# Substitutions in a nanobody against a pectinesterase inhibitor domain

The target was a pectinesterase inhibitor domain-containing protein from Rosoideae: MADNLISQTCLKTPKPDVCVSSLESVPQSSNADIRGLALIMSDEVLKAKAQAARNIINELIKHSPSTQSLLACTDYYGIIIEFHIKKQAHDGITGVQPRKAAQQAMDDTVYLVNECNNGLGFSAGSPLTEMSTSVADIATITKAIVQILS

The starting binder was this nanobody (VHH): DVQLVESGGGLVQAGGSLRLSCAASGFDFIPYVMYWGRQAPGKGREWVSGIGPSNSNTAYASSVKGRFTISRDNAKNTLYLQMNNLKPEDTALYYCAKGRKYEYRLEGEDAFDYWGQGTQVTVSS

Modelled complex:
């Protein structure tokens, strides 16, 4: 009856229950070390949330493609998926680059989520606002896990 | 070190076309807004076009809208400007520029963080 690694790792994050539920939603988490948990949070959980947000934005563009703020959000989530997750965080977690690169990628992700939300001015409770909050939360959790890597 | 190397300029008759390229190195290309600017003889630098990190968000100066198309290939770290229906007033040194981290504005030469040496475009009447 030892505490499992997921629970122990997630207690060190700002949102332990979101951390646990997110990692438990990915079957490979049960066999991962801490580095593997960080990769799962970035490559699987964060990526899926960011893709869902991008899908919502793309649907909104079909009805309002001339909106500059909505087009800017498309660029922001493109950066999050194709650069922050795929390159900076992946390389920082796997050791191709210093782990600081992954921490920076998560901070930059939160920054871009906030920039998108501020530009759109969405009221609370919209599907994009809820998904963007989830993206920011997962990025913050991922950063915390990366910080405990040695 | 940041490097932006333009190519594709030359002499062309009015009504003609040119395609400019800008090879980027020394920085992570994907997350930056990229720009084309130009400087005509005896004039200040002028913003021509900007493009966000993907090809989906672009802006153009009114004088070139409908004639010029900016694009980027993030896999090749390359920025492009397709210039059609060229006019003598398009004669200028054309240069690409990168934006600053966390700045996603597409318009204005005051957004330029670094720019290349440029490639000369000369349009004869």
């Amino acid at each position: 009856m030892a505490d499992n690694l997921i629970s122990q790792t997630c207690l060190k994050t700002p949102k332990p229950d979101v951390c646990v539920s997110s990692l438990e939603s990915v079957p490979q988490s049960s066999n991962a070390d801490i580095r593997g948990l960080a990769l799962i949070m970035s490559d699987e959980v964060l990526k899926a949330k960011a893709q869902a947000a991008r899908n919502i934005i793309n649907e909104l563009i079909k009805h309002s493609p001339s909106t500059q703020s909505l087009l800017a959000c498309t660029d922001y989530y493109g950066i999050i998926i194709e650069f922050h997750i795929k390159k900076q965080a992946h390389d920082g977690i796997t050791g191709v680059q210093p782990r600081k690169a992954a921490q920076q990628a998560m901070d930059d992700t939160v920054y871009l989520v906030n920039e998108c939300n501020n530009g759109l001015g969405f009221s609370a409770g919209s599907p994009l606002t809820e998904m963007s909050t989830s993206v920011a939360d997962i990025a913050t959790i991922t950063k915390a896990i990366v910080q405990i890597l040695s | 070190d940041v490097q932006l190397v333009e190519s594709g300029g030359g002499l062309v008759q009015a009504g003609g076309s040119l395609r400019l390229s800008c090879a980027a190195s020394g920085f992570d290309f994907i997350p930056y807004v990229m720009y084309w600017g130009r400087q005509a003889p005896g004039k200040g630098r002028e913003w021509v076009s900007g493009i966000g990190p993907s090809n989906s968000n672009t802006a153009y100066a009114s004088s070139v809208k409908g004639r010029f198309t900016i694009s980027r290939d993030n896999a090749k770290n390359t920025l492009y400007l397709q210039m059609n229906n060229l006019k003598p007033e398009d004669t200028a040194l054309y240069y690409c520029a990168k934006g600053r981290k966390y700045e996603y504005r597409l318009e204005g030469e005051d957004a330029f963080d670094y720019w290349g040496q440029g490639t000369q475009v000369t349009v004869s009447s």

Numbering runs sequentially along each chain, with no antibody scheme. The site lay on the target's helices and mixed hydrophobic residues (Leu71, Tyr76, Ile79, Phe83, Tyr111, Leu112) with acidic ones (Asp75, Glu82, Asp108). At the start, the binder's CDR1 loop rested on Phe83, CDR2 sat around Asp75, and CDR3 reached Tyr76 and Asp108.

Every structure and effect here came from computational prediction, and nothing was measured in a lab.

## 1. Tyr32→His

With Tyr32→His in CDR1, predicted affinity rose over the starting design. Neither side chain made steady contact with the target, so the benefit was probably indirect. Binder Tyr102 gained packing and a hydrogen bond with target His84, while binder Tyr104 traded target Ile79 and Leu112 for Ala72. This became the best design so far.

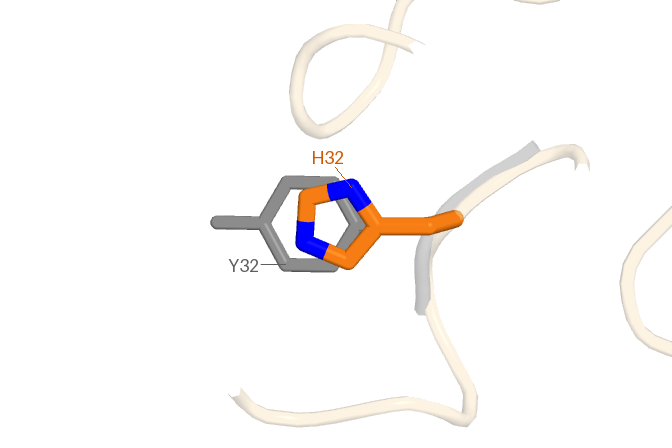
Tyr32→His, with no target residue near enough to draw; close-ups show the old side chain gray, the new one orange and target residues blue. The close-ups each come from a single predicted structure, whose polar contacts are dashed; the description keeps to bonds found in a majority of the models.

## 2. Pro31→Trp/Pro53→Lys/Ser54→Asn

Predicted affinity fell sharply with Pro31→Trp/Pro53→Lys/Ser54→Asn. The prolines had packed against target Phe83, Asp75 and Ile79, and the serine had hydrogen-bonded to Asp75. The variant could not be placed reliably on the target. Replacing two compact, rigid residues with large ones may have disrupted CDR1 and CDR2, but no single substitution could be blamed.

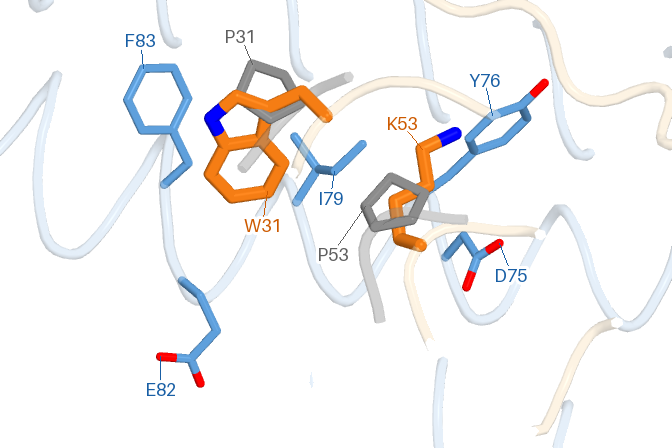
Pro53→Lys and Pro31→Trp with target Asp75, Tyr76, Ile79, Glu82 and Phe83.

## 3. Leu106→Trp

Leu106→Trp in CDR3 lowered predicted affinity. The leucine had no steady partner, whereas tryptophan reached target Ala72. Meanwhile binder Tyr104 shifted its packing from target Ala72 and Asp75 to Ile79 and Leu112, and binder Tyr102 stopped packing against target His84. The bulky ring may have gained its contact at its neighbors' expense.

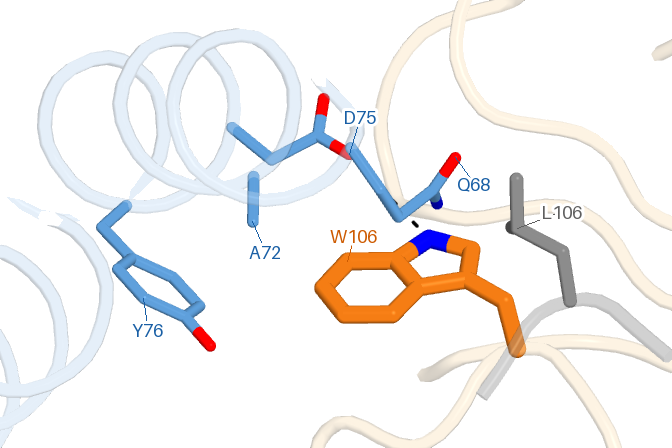
Leu106→Trp with target Gln68, Ala72, Asp75 and Tyr76.

## 4. Pro53→Phe/Ser56→Gly/Asp110→Glu

Pro53→Phe/Ser56→Gly/Asp110→Glu raised predicted affinity. In CDR2, Phe53 kept the proline's packing against target Asp75 and Ile79 and extended it to Gly78 and Glu82. It also made a backbone hydrogen bond to Asp75, which proline, lacking an amide hydrogen, cannot donate. A helical glycine such as Gly78 leaves room for a ring to lie flat.

Binder Gly56 lost the serine's faint contact with target Thr74 and Asp75, and position 110 in CDR3 had no steady partner either way. Phe53 was a plausible contributor, though this variant did not isolate it. All three were carried forward.

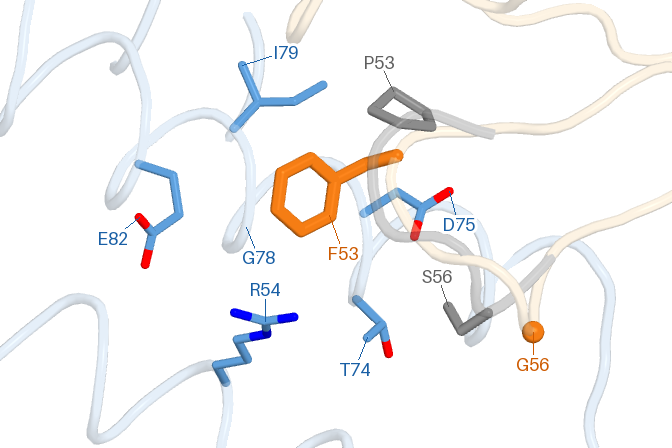
Pro53→Phe and Ser56→Gly with target Thr74, Asp75, Gly78, Ile79 and Glu82.

## 5. Asn57→Lys

After Asn57→Lys in CDR2, predicted affinity fell. The asparagine had packed against target Leu71 and Asp75 and hydrogen-bonded to the latter. Lysine kept only Leu71, suggesting that a positive charge near this acid could not replace a well-placed short amide.

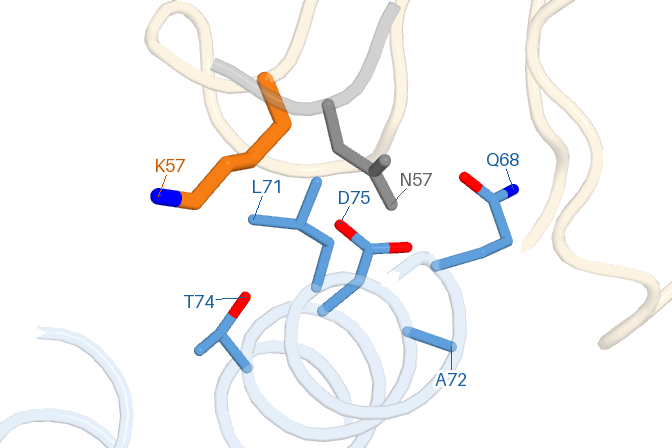
Asn57→Lys near target Leu71, Ala72 and Asp75.

## 6. Phe53→Asp

Phe53→Asp brought a large fall in predicted affinity. The binder's ring had covered target Asp75, Gly78, Ile79 and Glu82, and without it no dependable binding arrangement emerged. Aspartate probably both removed packing and put a repelling charge between two acids.

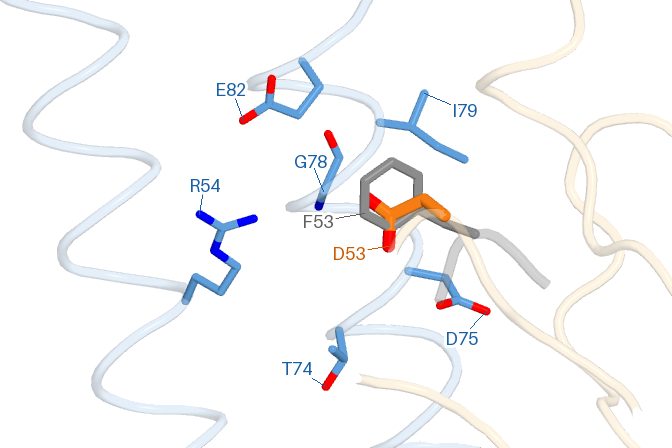
Phe53→Asp near target Asp75, Gly78, Ile79 and Glu82.

## 7. Ile30→Thr/Phe53→Glu/Asn57→Asp

With Ile30→Thr/Phe53→Glu/Asn57→Asp, predicted affinity fell steeply. Binder Ile30 had rested on target Phe83, while binder Phe53 and Asn57 had both engaged target Asp75. The variant's placement was too uncertain to read new contacts. Two added carboxylates near Asp75 were a likely liability, although their effect could not be separated from the threonine's.

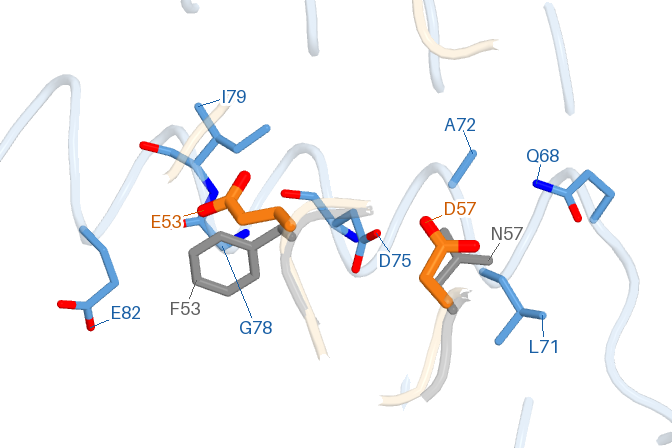
Phe53→Glu and Asn57→Asp, laid onto the earlier design's pose, with target Leu71, Asp75, Ile79 and Glu82.

## 8. Phe53→Arg

Predicted affinity fell far below the best design so far with Phe53→Arg. The ring's contacts around target Gly78 and Ile79 gave way to a complex that could not be modelled with confidence. Since both charges fared badly here, this patch seemed to favor hydrophobic packing despite its flanking acids.

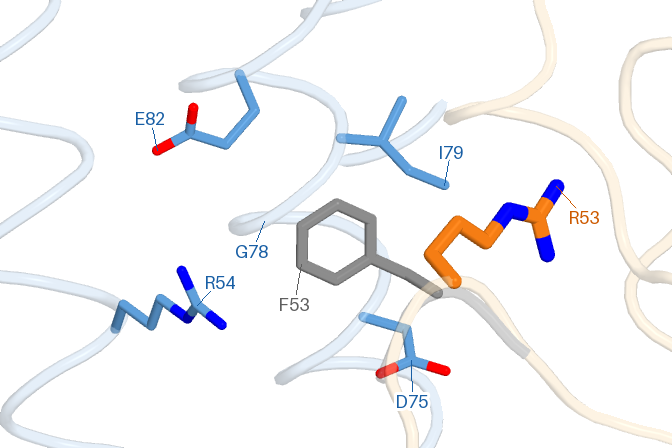
Phe53→Arg, laid onto the earlier design's pose, with target Arg54, Asp75, Gly78, Ile79 and Glu82.

## 9. Glu103→Ser

Glu103→Ser in CDR3 led to a fall in predicted affinity. Neither residue touched the target steadily, yet binder Phe53 lost target Gly78 and Glu82 and picked up Tyr76. The substitution may have altered how the loops sat together, though the contacts did not show how.

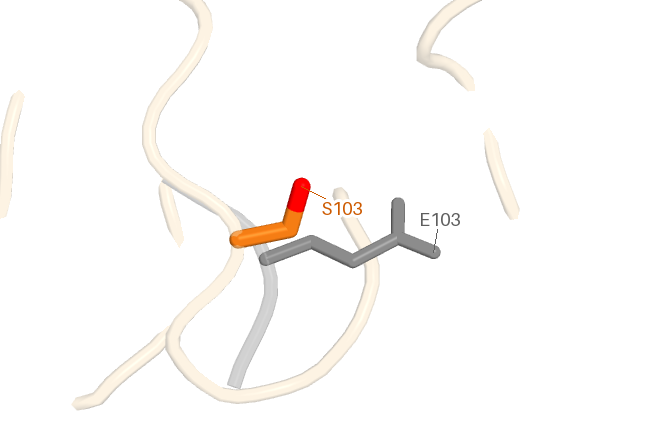
Glu103→Ser, with no target residue close enough to draw.

## 10. Asn57→Val

Predicted affinity dropped with Asn57→Val. Valine still packed against target Leu71 but lost Asp75, having no side-chain hydrogen-bond donor to offer it. Binder Phe53 again exchanged target Gly78 and Glu82 for Tyr76. Hydrophobic contact alone was apparently insufficient at position 57.

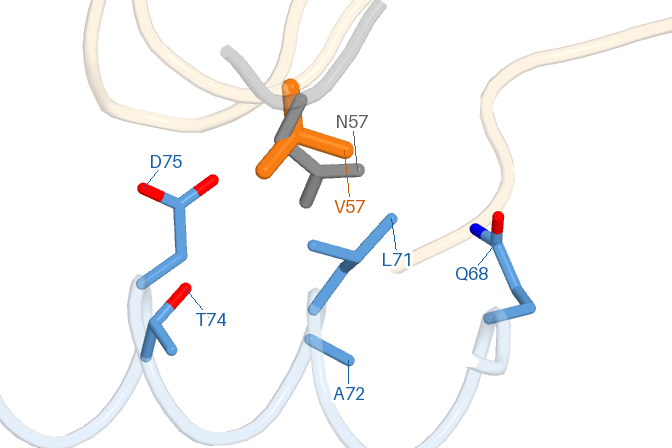
Asn57→Val near target Leu71, Ala72 and Asp75.

## 11. Asp28→Phe/Pro31→Ile/Tyr104→Asn

Together, Asp28→Phe/Pro31→Ile/Tyr104→Asn lowered predicted affinity. Both new CDR1 residues stayed against target Phe83, and the isoleucine added Ile79. In CDR3, the tyrosine had packed against target Ala72, Asp75 and Tyr76 and hydrogen-bonded to Asp75, whereas asparagine only hydrogen-bonded to Tyr76. Losing the ring may have outweighed the added CDR1 packing, but the substitutions were not tested separately.

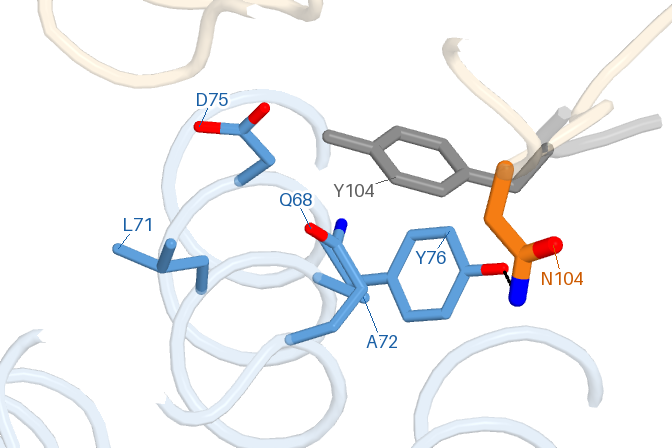
Tyr104→Asn near target Ala72, Asp75 and Tyr76.

## 12. Phe53→Tyr/Ser54→Gly/Tyr104→His

For Phe53→Tyr/Ser54→Gly/Tyr104→His, predicted affinity fell. Binder Tyr53 reproduced the phenylalanine's contacts, and Gly54 kept the backbone hydrogen bond to target Asp75. Binder His104, however, only grazed target Gln68 and Tyr76, giving up the tyrosine's packing and its bond to Asp75. This again pointed toward position 104, without clearing the CDR2 substitutions.

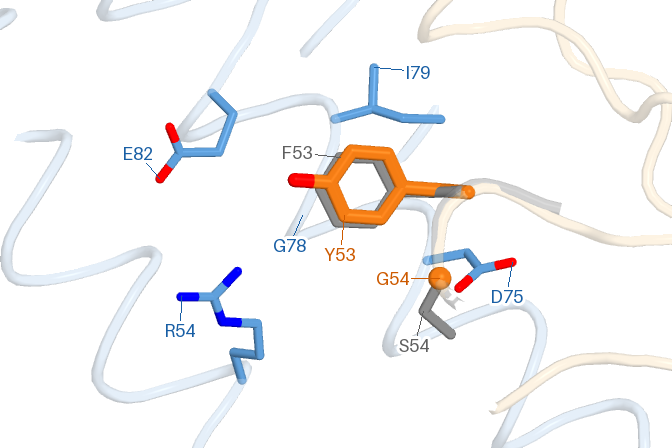
Phe53→Tyr and Ser54→Gly with target Asp75, Gly78, Ile79 and Glu82.

## 13. Glu103→Asp

Predicted affinity rose with Glu103→Asp, and the variant became the best design so far. The position still had no steady target contact. Binder Tyr104 gained packing against target Leu112 and lost it against Ala72 and Asp75, but a similar shift had accompanied a fall in variant 3, so the contacts did not explain the rise. Given the result with serine, a short acidic side chain may have supported the shape of CDR3.

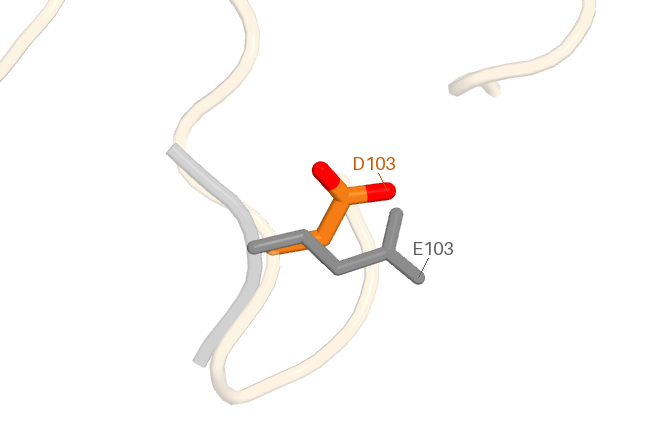
Glu103→Asp, with no target residue within drawing range.

## 14. Tyr102→Phe

Tyr102→Phe in CDR3 left predicted affinity about level. Hydrogen bonds to target Gln104 and Asp108 disappeared, while the ring stayed against Asp108 and Tyr111 and added Leu112. The extra packing may have offset the missing hydroxyl. Tyrosine was retained.

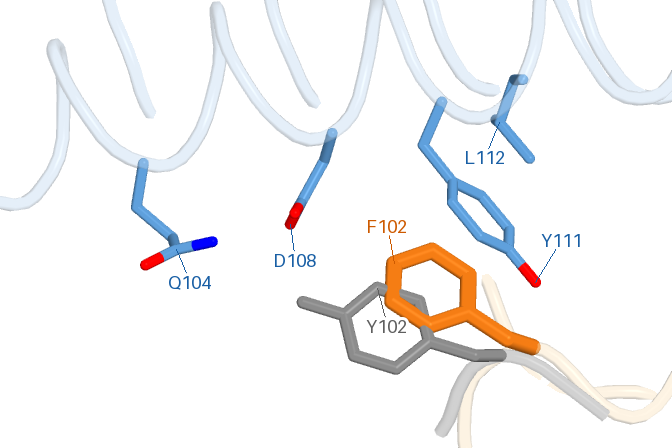
Tyr102→Phe with target Gln104, Asp108, Tyr111 and Leu112.

## 15. Pro31→Lys

Pro31→Lys in CDR1 sent predicted affinity down sharply. Lysine kept the proline's contact with target Phe83 and formed a salt bridge to Asp108, but the nanobody shifted. Binder Asp28 left target Phe83, and binder Phe53 moved from target Gly78 and Glu82 to Tyr76. The bridge, even with new contacts from binder Tyr102 to target His84 and Leu112, apparently did not repay that displacement.

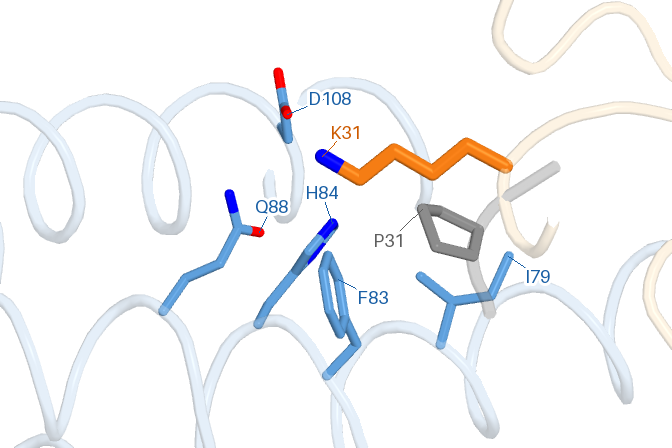
Pro31→Lys near target Ile79, Phe83, His84 and Asp108.

## 16. Asn57→Gln

A large fall in predicted affinity followed Asn57→Gln. Glutamine kept target Leu71 but lost Asp75, and the nanobody changed position. Binder Phe53 swapped target Gly78 and Glu82 for Tyr76, and binder Tyr102 swapped target Gln104 for His84. Glutamine carries the same amide one methylene farther out, so reach probably mattered as well as chemistry.

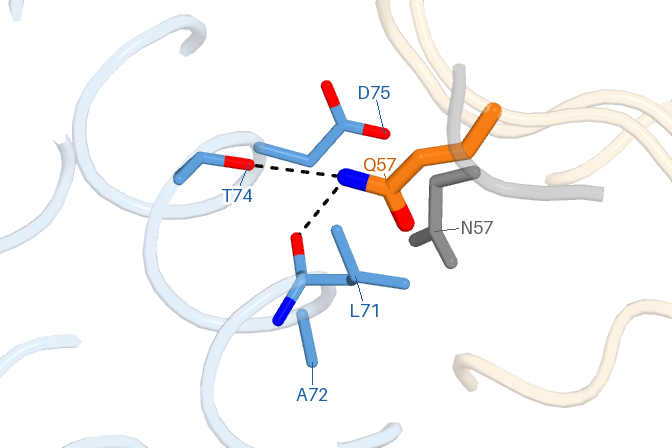
Asn57→Gln with target Leu71, Ala72, Thr74 and Asp75.

## What this target wants from a binder

The best design overall was variant 13: DVQLVESGGGLVQAGGSLRLSCAASGFDFIPHVMYWGRQAPGKGREWVSGIGFSNGNTAYASSVKGRFTISRDNAKNTLYLQMNNLKPEDTALYYCAKGRKYDYRLEGEEAFDYWGQGTQVTVSS

It carried Tyr32→His/Pro53→Phe/Ser56→Gly/Glu103→Asp/Asp110→Glu. Its predicted affinity was far above the starting design's, and its interface was modelled with confidence.

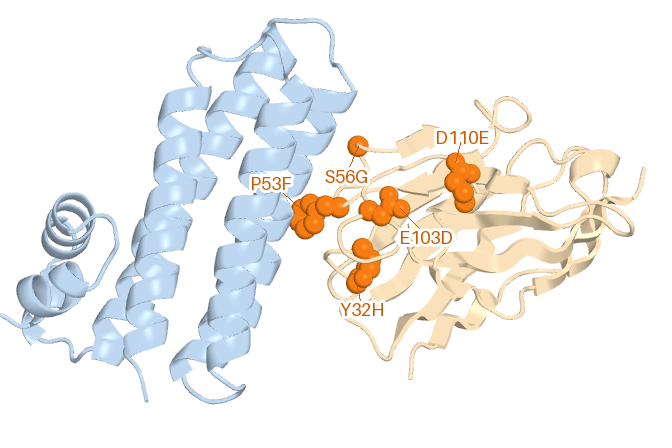
The final complex, with the target pale blue, the binder pale orange and side chains that differ from the start as orange spheres.

The predictions favored a CDR2 fitted around target Asp75, with hydrogen bonds from binder positions 53, 54 and 57. Position 53 did best with phenylalanine lying over target Gly78 and Ile79, and position 57 with the short amide of asparagine.

In CDR3 they favored an aromatic ring at 102 against target Tyr111, with the hydroxyl optional, and probably tyrosine at 104 against target Tyr76. Binder Lys101 formed a salt bridge to target Asp108 but was never varied. In CDR1, Asp28, Ile30 and the compact Pro31 covered target Phe83. Binder His32 and Asp103 were preferred despite making no steady contact.

The predictions disfavored charge at binder position 53, longer or purely hydrophobic side chains at 57, lysine at 31, serine at 103 and tryptophan at 106. Although the site was acidic, every variant that introduced lysine or arginine lowered predicted affinity, as did every one that drew binder Phe53 away from target Gly78 and Glu82.